A methionine on one of the target's helices lies in the middle of this site, flanked by isoleucine and leucine side chains, with charged and polar residues around the edge. The target is a bacterial J domain-containing protein, and the binder is a nanobody (VHH). All structures and binding outcomes here are computational predictions, not experimental measurements.

Target sequence: MTSSRDYYGILGLKESASFEDIKKRFRQLALKYHPDRNPGDPISEEMFKLVAEAYHVLSDQERRRLYDHKGHEGLKERGYRGFKRTADVLRTFSSEFFDFLGIAGTGSQRHPSRGADLCF

Starting nanobody: QVQLVESGGGLVQAGGSLRLSCAASGFTFGIVIMHWYRQAPGKEREWVAAIFLINGRTHYADSVKGRFTISRDNAKNTVYLQMNSLKPEDTAVYYCNVLRVTEDGNEEDYWGQGTQVTVSS

This is the structural model for those sequences.
Amino acid sequence: MTSSRDYYGILGLKESASFEDIKKRFRQLALKYHPDRNPGDPISEEMFKLVAEAYHVLSDQERRRLYDHKGHEGLKERGYRGFKRTADVLRTFSSEFFDFLGIAGTGSQRHPSRGADLCF
Amino acid sequence: QVQLVESGGGLVQAGGSLRLSCAASGFTFGIVIMHWYRQAPGKEREWVAAIFLINGRTHYADSVKGRFTISRDNAKNTVYLQMNSLKPEDTAVYYCNVLRVTEDGNEEDYWGQGTQVTVSS
């Protein structure tokens, strides 16, 4: 039987964790297991997808409430699926990864190439 | 704080089978991956297989694919390595290892003491 706390365990967090704690831990672990830093490593790819799955559930108020109450079975009943590919993670969290990697500080192409008006 | 106990090693003829067990106890929260490694005399420790505890996904070294199967008992904190079609080159001390994510978001490895597998020709 899968533990109802395993998403918290993957992120090393308690069930009382704030959304800020969850985001900070996601940044830490997702950068460590990022496919650019771990090319061709299936263990790291699986870890990357699991870290992202944990974040995807725990950072959304409704998914988190459902998970805390009914665990993985509750998510499955609502049709929730994790990520099949690392590309799906990168697409889903593209703005977070821009912030995490500091790319926005180099003159982001999404905004005029100037300093302080580059959001991030 | 995590304690790992391997068992099931022994002497077996080439072509035979063994099943190794690794039981985890103590503080097991945050364990994400359980691995088997092995080390033959005079060689570097090498990775053999892994299982992710949340989803049961498995991964294998090329040298053991099709012959070894890692599995888990969901009712227990126990992982198994079923070893079939054993060859003399599989002779080694087999180690269980777990990866745990700590409260700081760091990762710690814990190792068992190992179990000897000897495959005679």

Numbering runs sequentially along each chain and follows no antibody scheme. In the starting model, that methionine, target M47, meets V32 of the binder's CDR1 and F52 of its CDR2. F52 also covers target I43, E46 and L50, while binder I54 reaches target D6, Y7, I10, L50 and H72. Binder N55 and R57 make polar contacts with target E46. CDR3 rests V101 against target I10 and G12 and hydrogen-bonds through its backbone to target R25 and Q28. Each step is made on, and compared with, the current lead, which is at first this starting design.

The first step swaps R57L in the binder's CDR2, and the variant scores far below the starting design. Arginine lies against target E46 and forms a salt bridge with it, whereas the leucine variant has no reliable modelled pose. A nonpolar side chain may be a poor neighbor for that carboxylate, but there are no new contacts to test the idea against. R57 stays.

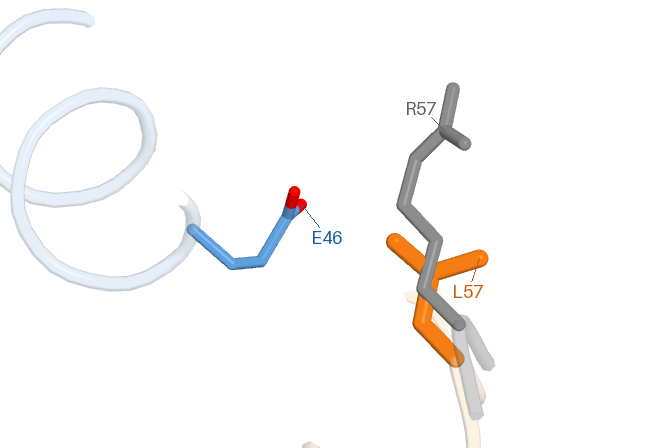
Binder swap R57L beside target E46, with the old side chain in gray, the new one in orange and the target in blue. In every panel, a dashed line is a polar contact in that particular model; some don't hold up in repeat predictions, and the text doesn't count them.

T102G, in CDR3, is favored by the calculation. Both threonine and glycine only graze target G12 and R25, so the contacts do not explain the gain. Glycine allows backbone angles that a β-branched residue resists, which may help the loop settle against the target. T102G is carried forward in the current lead.

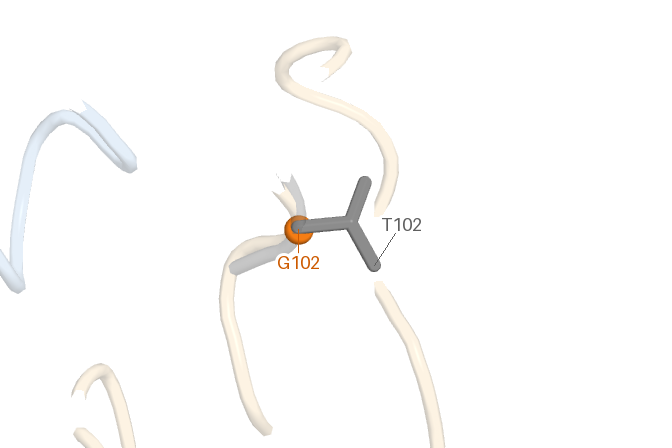
Binder swap T102G, with no target residue near enough to be drawn.

Pairing F52L in CDR2 with D104S in CDR3 is expected to reduce affinity sharply. In the current lead, the F52 ring spans target I43, E46, M47 and L50, and binder D104 makes a backbone hydrogen bond to target Q28. The variant cannot be placed on the target with confidence, and the loss cannot be divided between the swaps. Neither is kept.

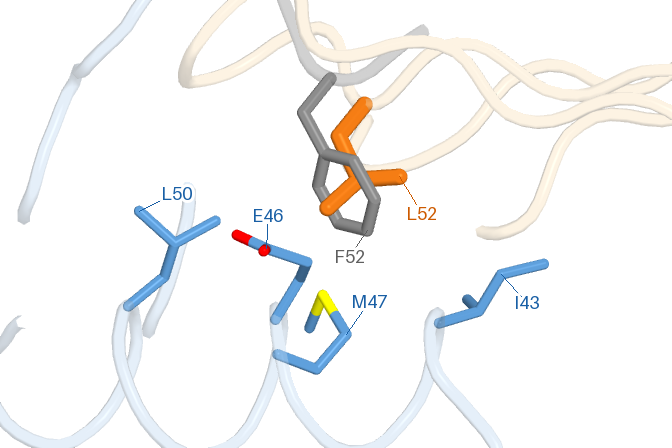
Binder swap F52L with target I43, E46, M47 and L50.

The next step combines F29L in CDR1 with F52L, and the calculation strongly disfavors it. Binder F29 rests on target R5, Y8 and G9, and F52 on the patch around target M47. With both rings replaced, no trustworthy pose emerges. Leucine is still hydrophobic but may be too small to cover the same surfaces. Both swaps are dropped.

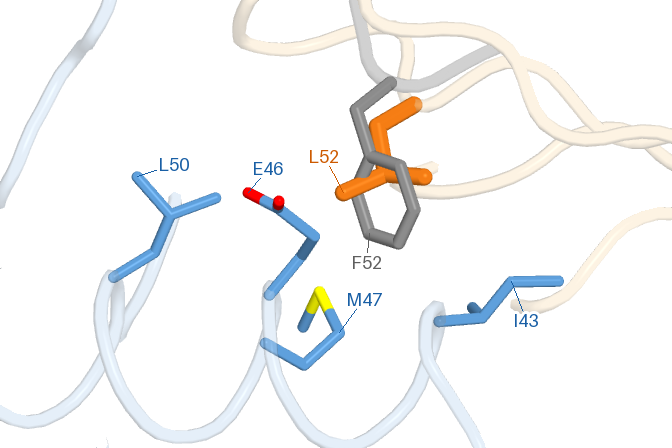
Target I43, E46, M47 and L50 around the binder's F52L swap.

With G105Q in CDR3, the design scores far below the current lead. Glycine makes a backbone hydrogen bond to target Q28. Glutamine also hydrogen-bonds to Q28, and it adds packing and a backbone hydrogen bond with target R25. However, binder E103 and D104 lose their backbone bonds to target R25 and Q28, respectively. The new side chain seems to win its contacts by displacing the rest of the loop, and G105 is retained.

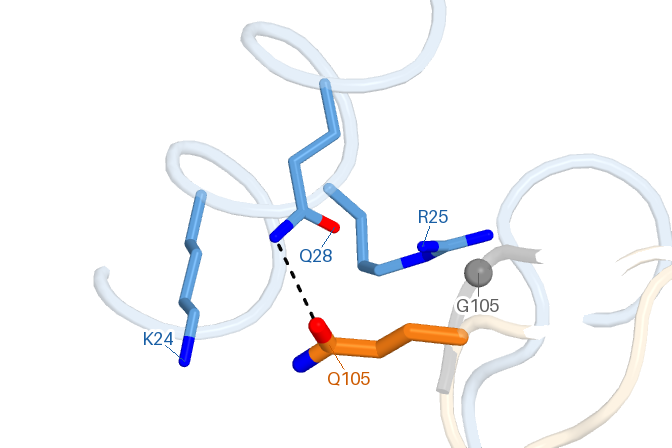
Binder swap G105Q near target K24, R25 and Q28.

F52L together with D104T is heavily disfavored by the calculation. No dependable pose shows what becomes of the packing around target M47 or the backbone bond from binder position 104 to target Q28. F52L is common to all the paired swaps so far, which makes it the likely cause, although it is not tested alone. The current lead is unchanged.

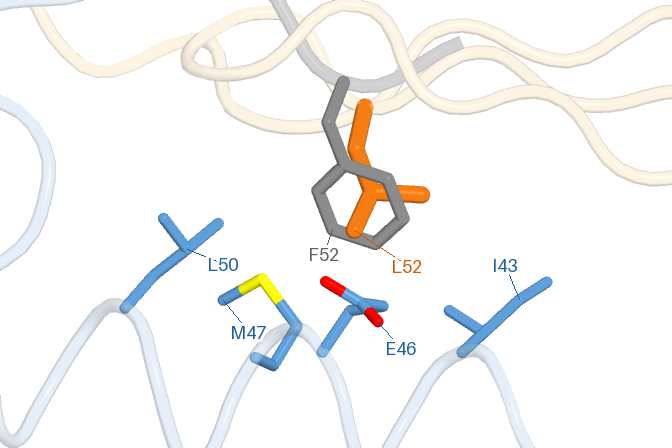
The binder's F52L swap facing target I43, E46, M47 and L50.

The CDR3 swap G105Y is expected to reduce affinity by a wide margin. Tyrosine lies against target R25 and Q28 but lacks glycine's backbone bond to Q28. Binder D104 also loses its bond to that residue, and binder V32 and V101 come away from target I10. As with glutamine, the likely reading is that a bulky side chain here disturbs how the loop sits. Glycine stays.

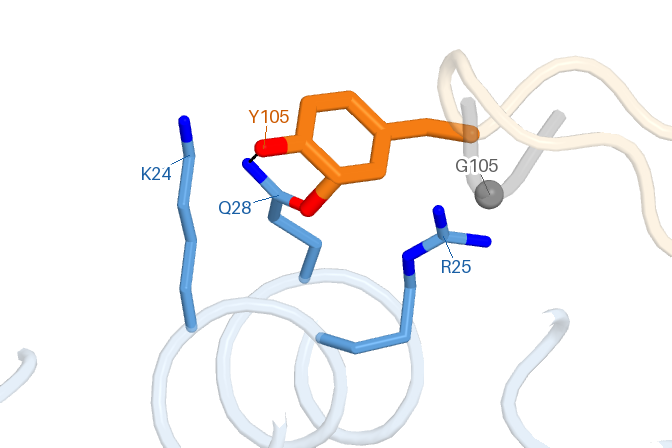
Binder swap G105Y near target K24, R25 and Q28.

V101F, also in CDR3, scores below the current lead. Valine touches target I10 and G12, while phenylalanine keeps I10, gives up G12 and extends to L29 and M47. Meanwhile binder V32 loses target I10, and binder E103 and D104 lose their backbone bonds to target R25 and Q28. The ring reaches more hydrophobic surface but appears too bulky to do so without shifting its neighbors. It is not kept.

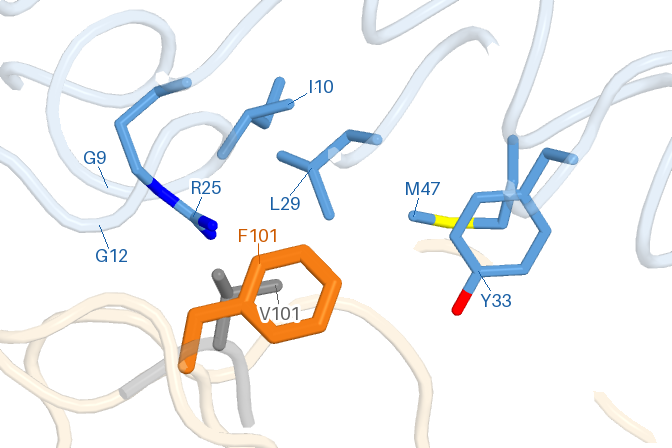
Binder swap V101F among target G9, I10, G12, R25, L29, Y33 and M47.

Swapping E103Y in CDR3 leaves the predicted affinity about the same. The backbone hydrogen bond to target R25 survives and the ring adds packing against target L13 and K14, while binder D104 loses its bond to target Q28. These changes may offset each other, or each may matter little. The current lead keeps E103.

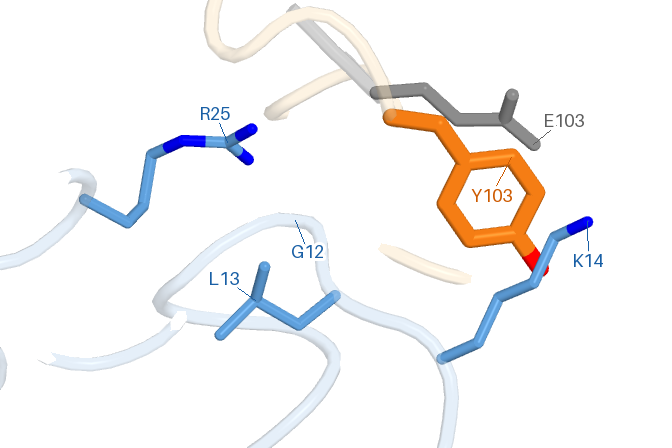
Binder swap E103Y with target G12, L13, K14 and R25.

G30S in CDR1 and V101I in CDR3, made together, are expected to enhance affinity. Position 30 remains peripheral: glycine skims target G9, and serine skims R5 and G9. Isoleucine keeps valine's contacts with target I10 and G12 and adds L11, L29 and M47. Unlike phenylalanine, it leaves the backbone bonds of binder E103 and D104 intact, though in this variant binder F29 loses its packing on target R5, Y8 and G9. Better filling at position 101 is a plausible source of the gain, but neither swap is isolated. Both join T102G in the current lead.

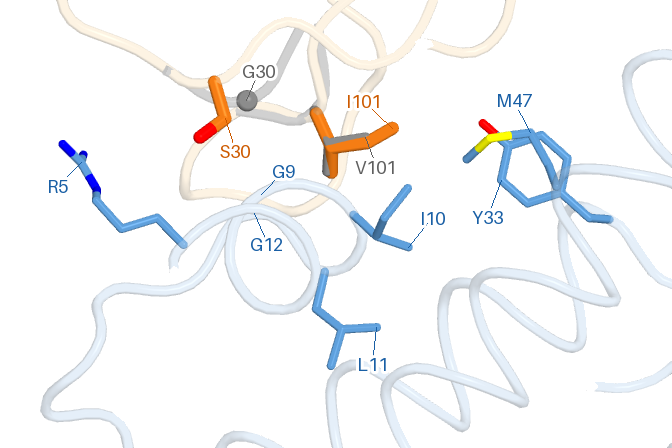
Binder swaps V101I and G30S with target R5, G9, I10, L11, G12, Y33 and M47.

L53F in CDR2 makes essentially no difference to the calculation. Neither leucine nor phenylalanine holds a consistent contact with the target, even though the position lies between binder F52 and I54, which both do. The extra bulk probably has little to act on, and L53 stays.

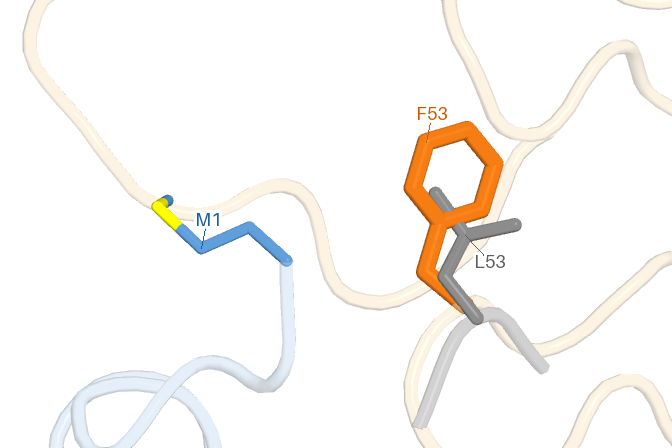
Binder swap L53F with target M1.

R57S in CDR2 scores about level with the current lead. Arginine forms a salt bridge with target E46 but also sits near the positive charge of target K49. Serine simply rests against E46, so losing the attraction may be balanced by losing the repulsion. The salt bridge therefore looks dispensable, and the R57L result may reflect leucine's shape or hydrophobicity, although that swap was made on an earlier design. R57 is retained.

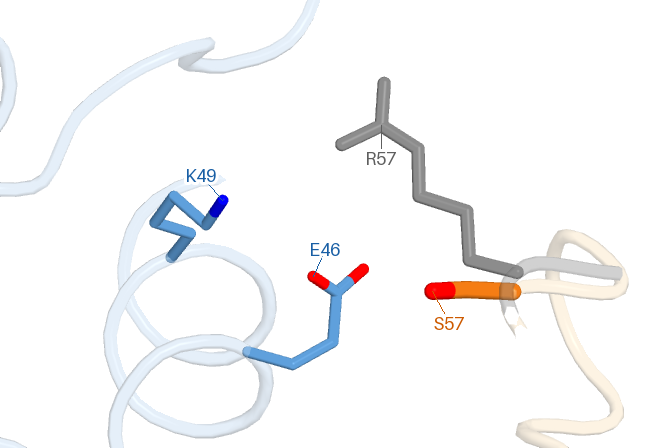
Binder swap R57S beside target E46 and K49.

Combining I31V in CDR1 with F52Y in CDR2 is strongly disfavored by the calculation. Position 31 has no persistent target contact before or after. Tyrosine covers target I43, E46, M47 and L50 as phenylalanine does, and adds a hydrogen bond to the I43 backbone. Binder I54 also gains packing on target I10, and binder G102 a backbone bond to target R25, so the contacts do not account for the loss. Burying a hydroxyl on a largely nonpolar patch may cost more than its hydrogen bond returns, but an indirect effect of I31V cannot be excluded. Neither swap is adopted.

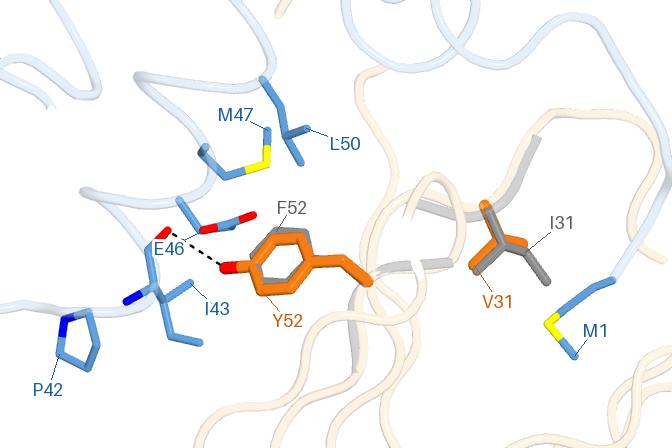
Binder swaps F52Y and I31V with target M1, P42, I43, E46, M47 and L50.

A50D in CDR2 is expected to reduce affinity. Alanine and aspartate both make only glancing contact with target I43, so no lost contact explains the result. A likely cost is that the carboxylate is partly shielded from water beside a hydrophobic residue. A50 stays.

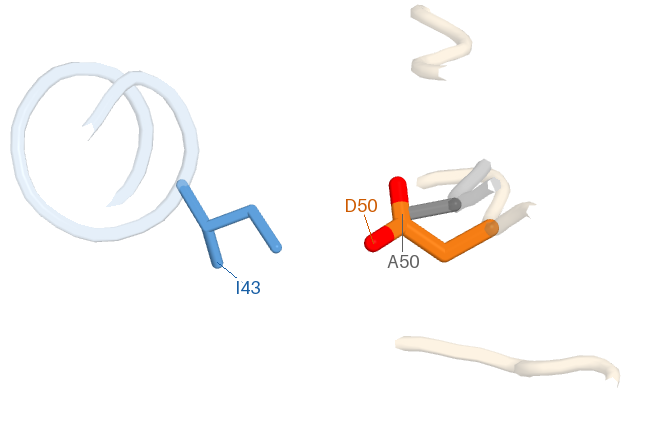
Binder swap A50D next to target I43.

E103L in CDR3 is neither favored nor disfavored to any clear extent. Like tyrosine, leucine preserves the backbone bond to target R25 and adds packing against target L13 and K14. This suggests that the position works mainly through its backbone and that covering this edge of the site earns little. The swap is not carried forward.

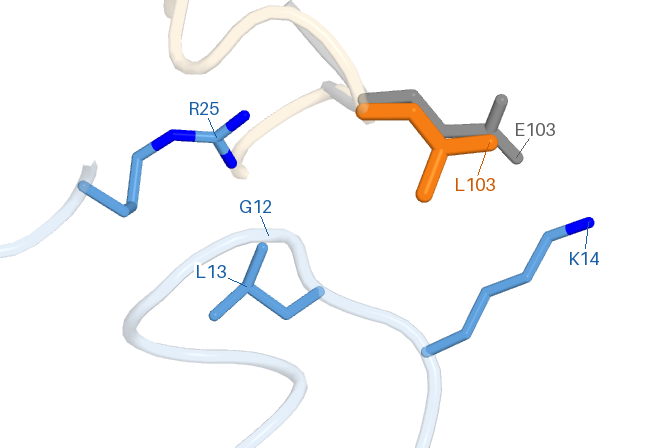
Binder swap E103L with target G12, L13, K14 and R25.

The best design overall carries G30S, V101I and T102G. It scores far above the starting nanobody, and its interface is predicted with confidence.

Final nanobody: QVQLVESGGGLVQAGGSLRLSCAASGFTFSIVIMHWYRQAPGKEREWVAAIFLINGRTHYADSVKGRFTISRDNAKNTVYLQMNSLKPEDTAVYYCNVLRIGEDGNEEDYWGQGTQVTVSS

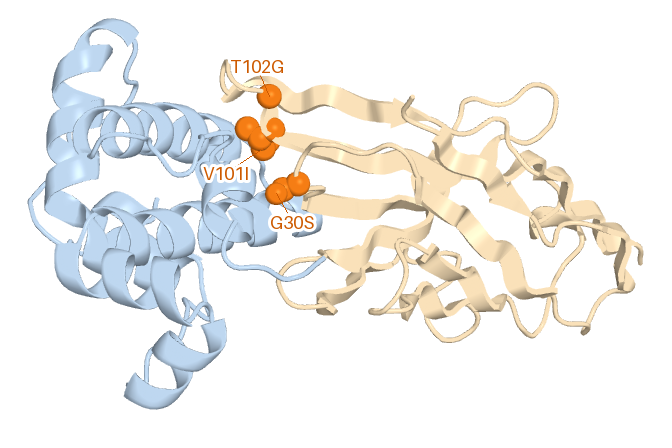
The whole final complex, with the target in pale blue, the binder in pale orange and the side chains that differ from the start as orange spheres.

Against this target, the predictions favor close-fitting nonpolar side chains over target I10, L29, I43, M47 and L50. Binder F52 and I101 carry that core, supported by V32, I33, I54, H59 and framework W47. Phenylalanine is the best-supported choice at position 52 and a medium-sized aliphatic residue at 101, with the caveat that I101 is only seen alongside S30. At the rim, binder N55 and R57 meet target E46, and binder E107 meets target K32 and Y33. CDR3 holds target R25 and Q28 through backbone hydrogen bonds, with glycine favored at binder positions 102 and 105. The binder tolerates phenylalanine at 53, serine at 57, and tyrosine or leucine at 103.

The predictions argue against leucine at binder position 57, aspartate at 50, phenylalanine at 101 and large side chains at 105. Leucine and tyrosine at 52 are also suspect, though each appears only in paired swaps. Added contacts do not by themselves improve predicted binding here, and the favored designs fill the hydrophobic patch while leaving the CDR3 backbone seated on the target.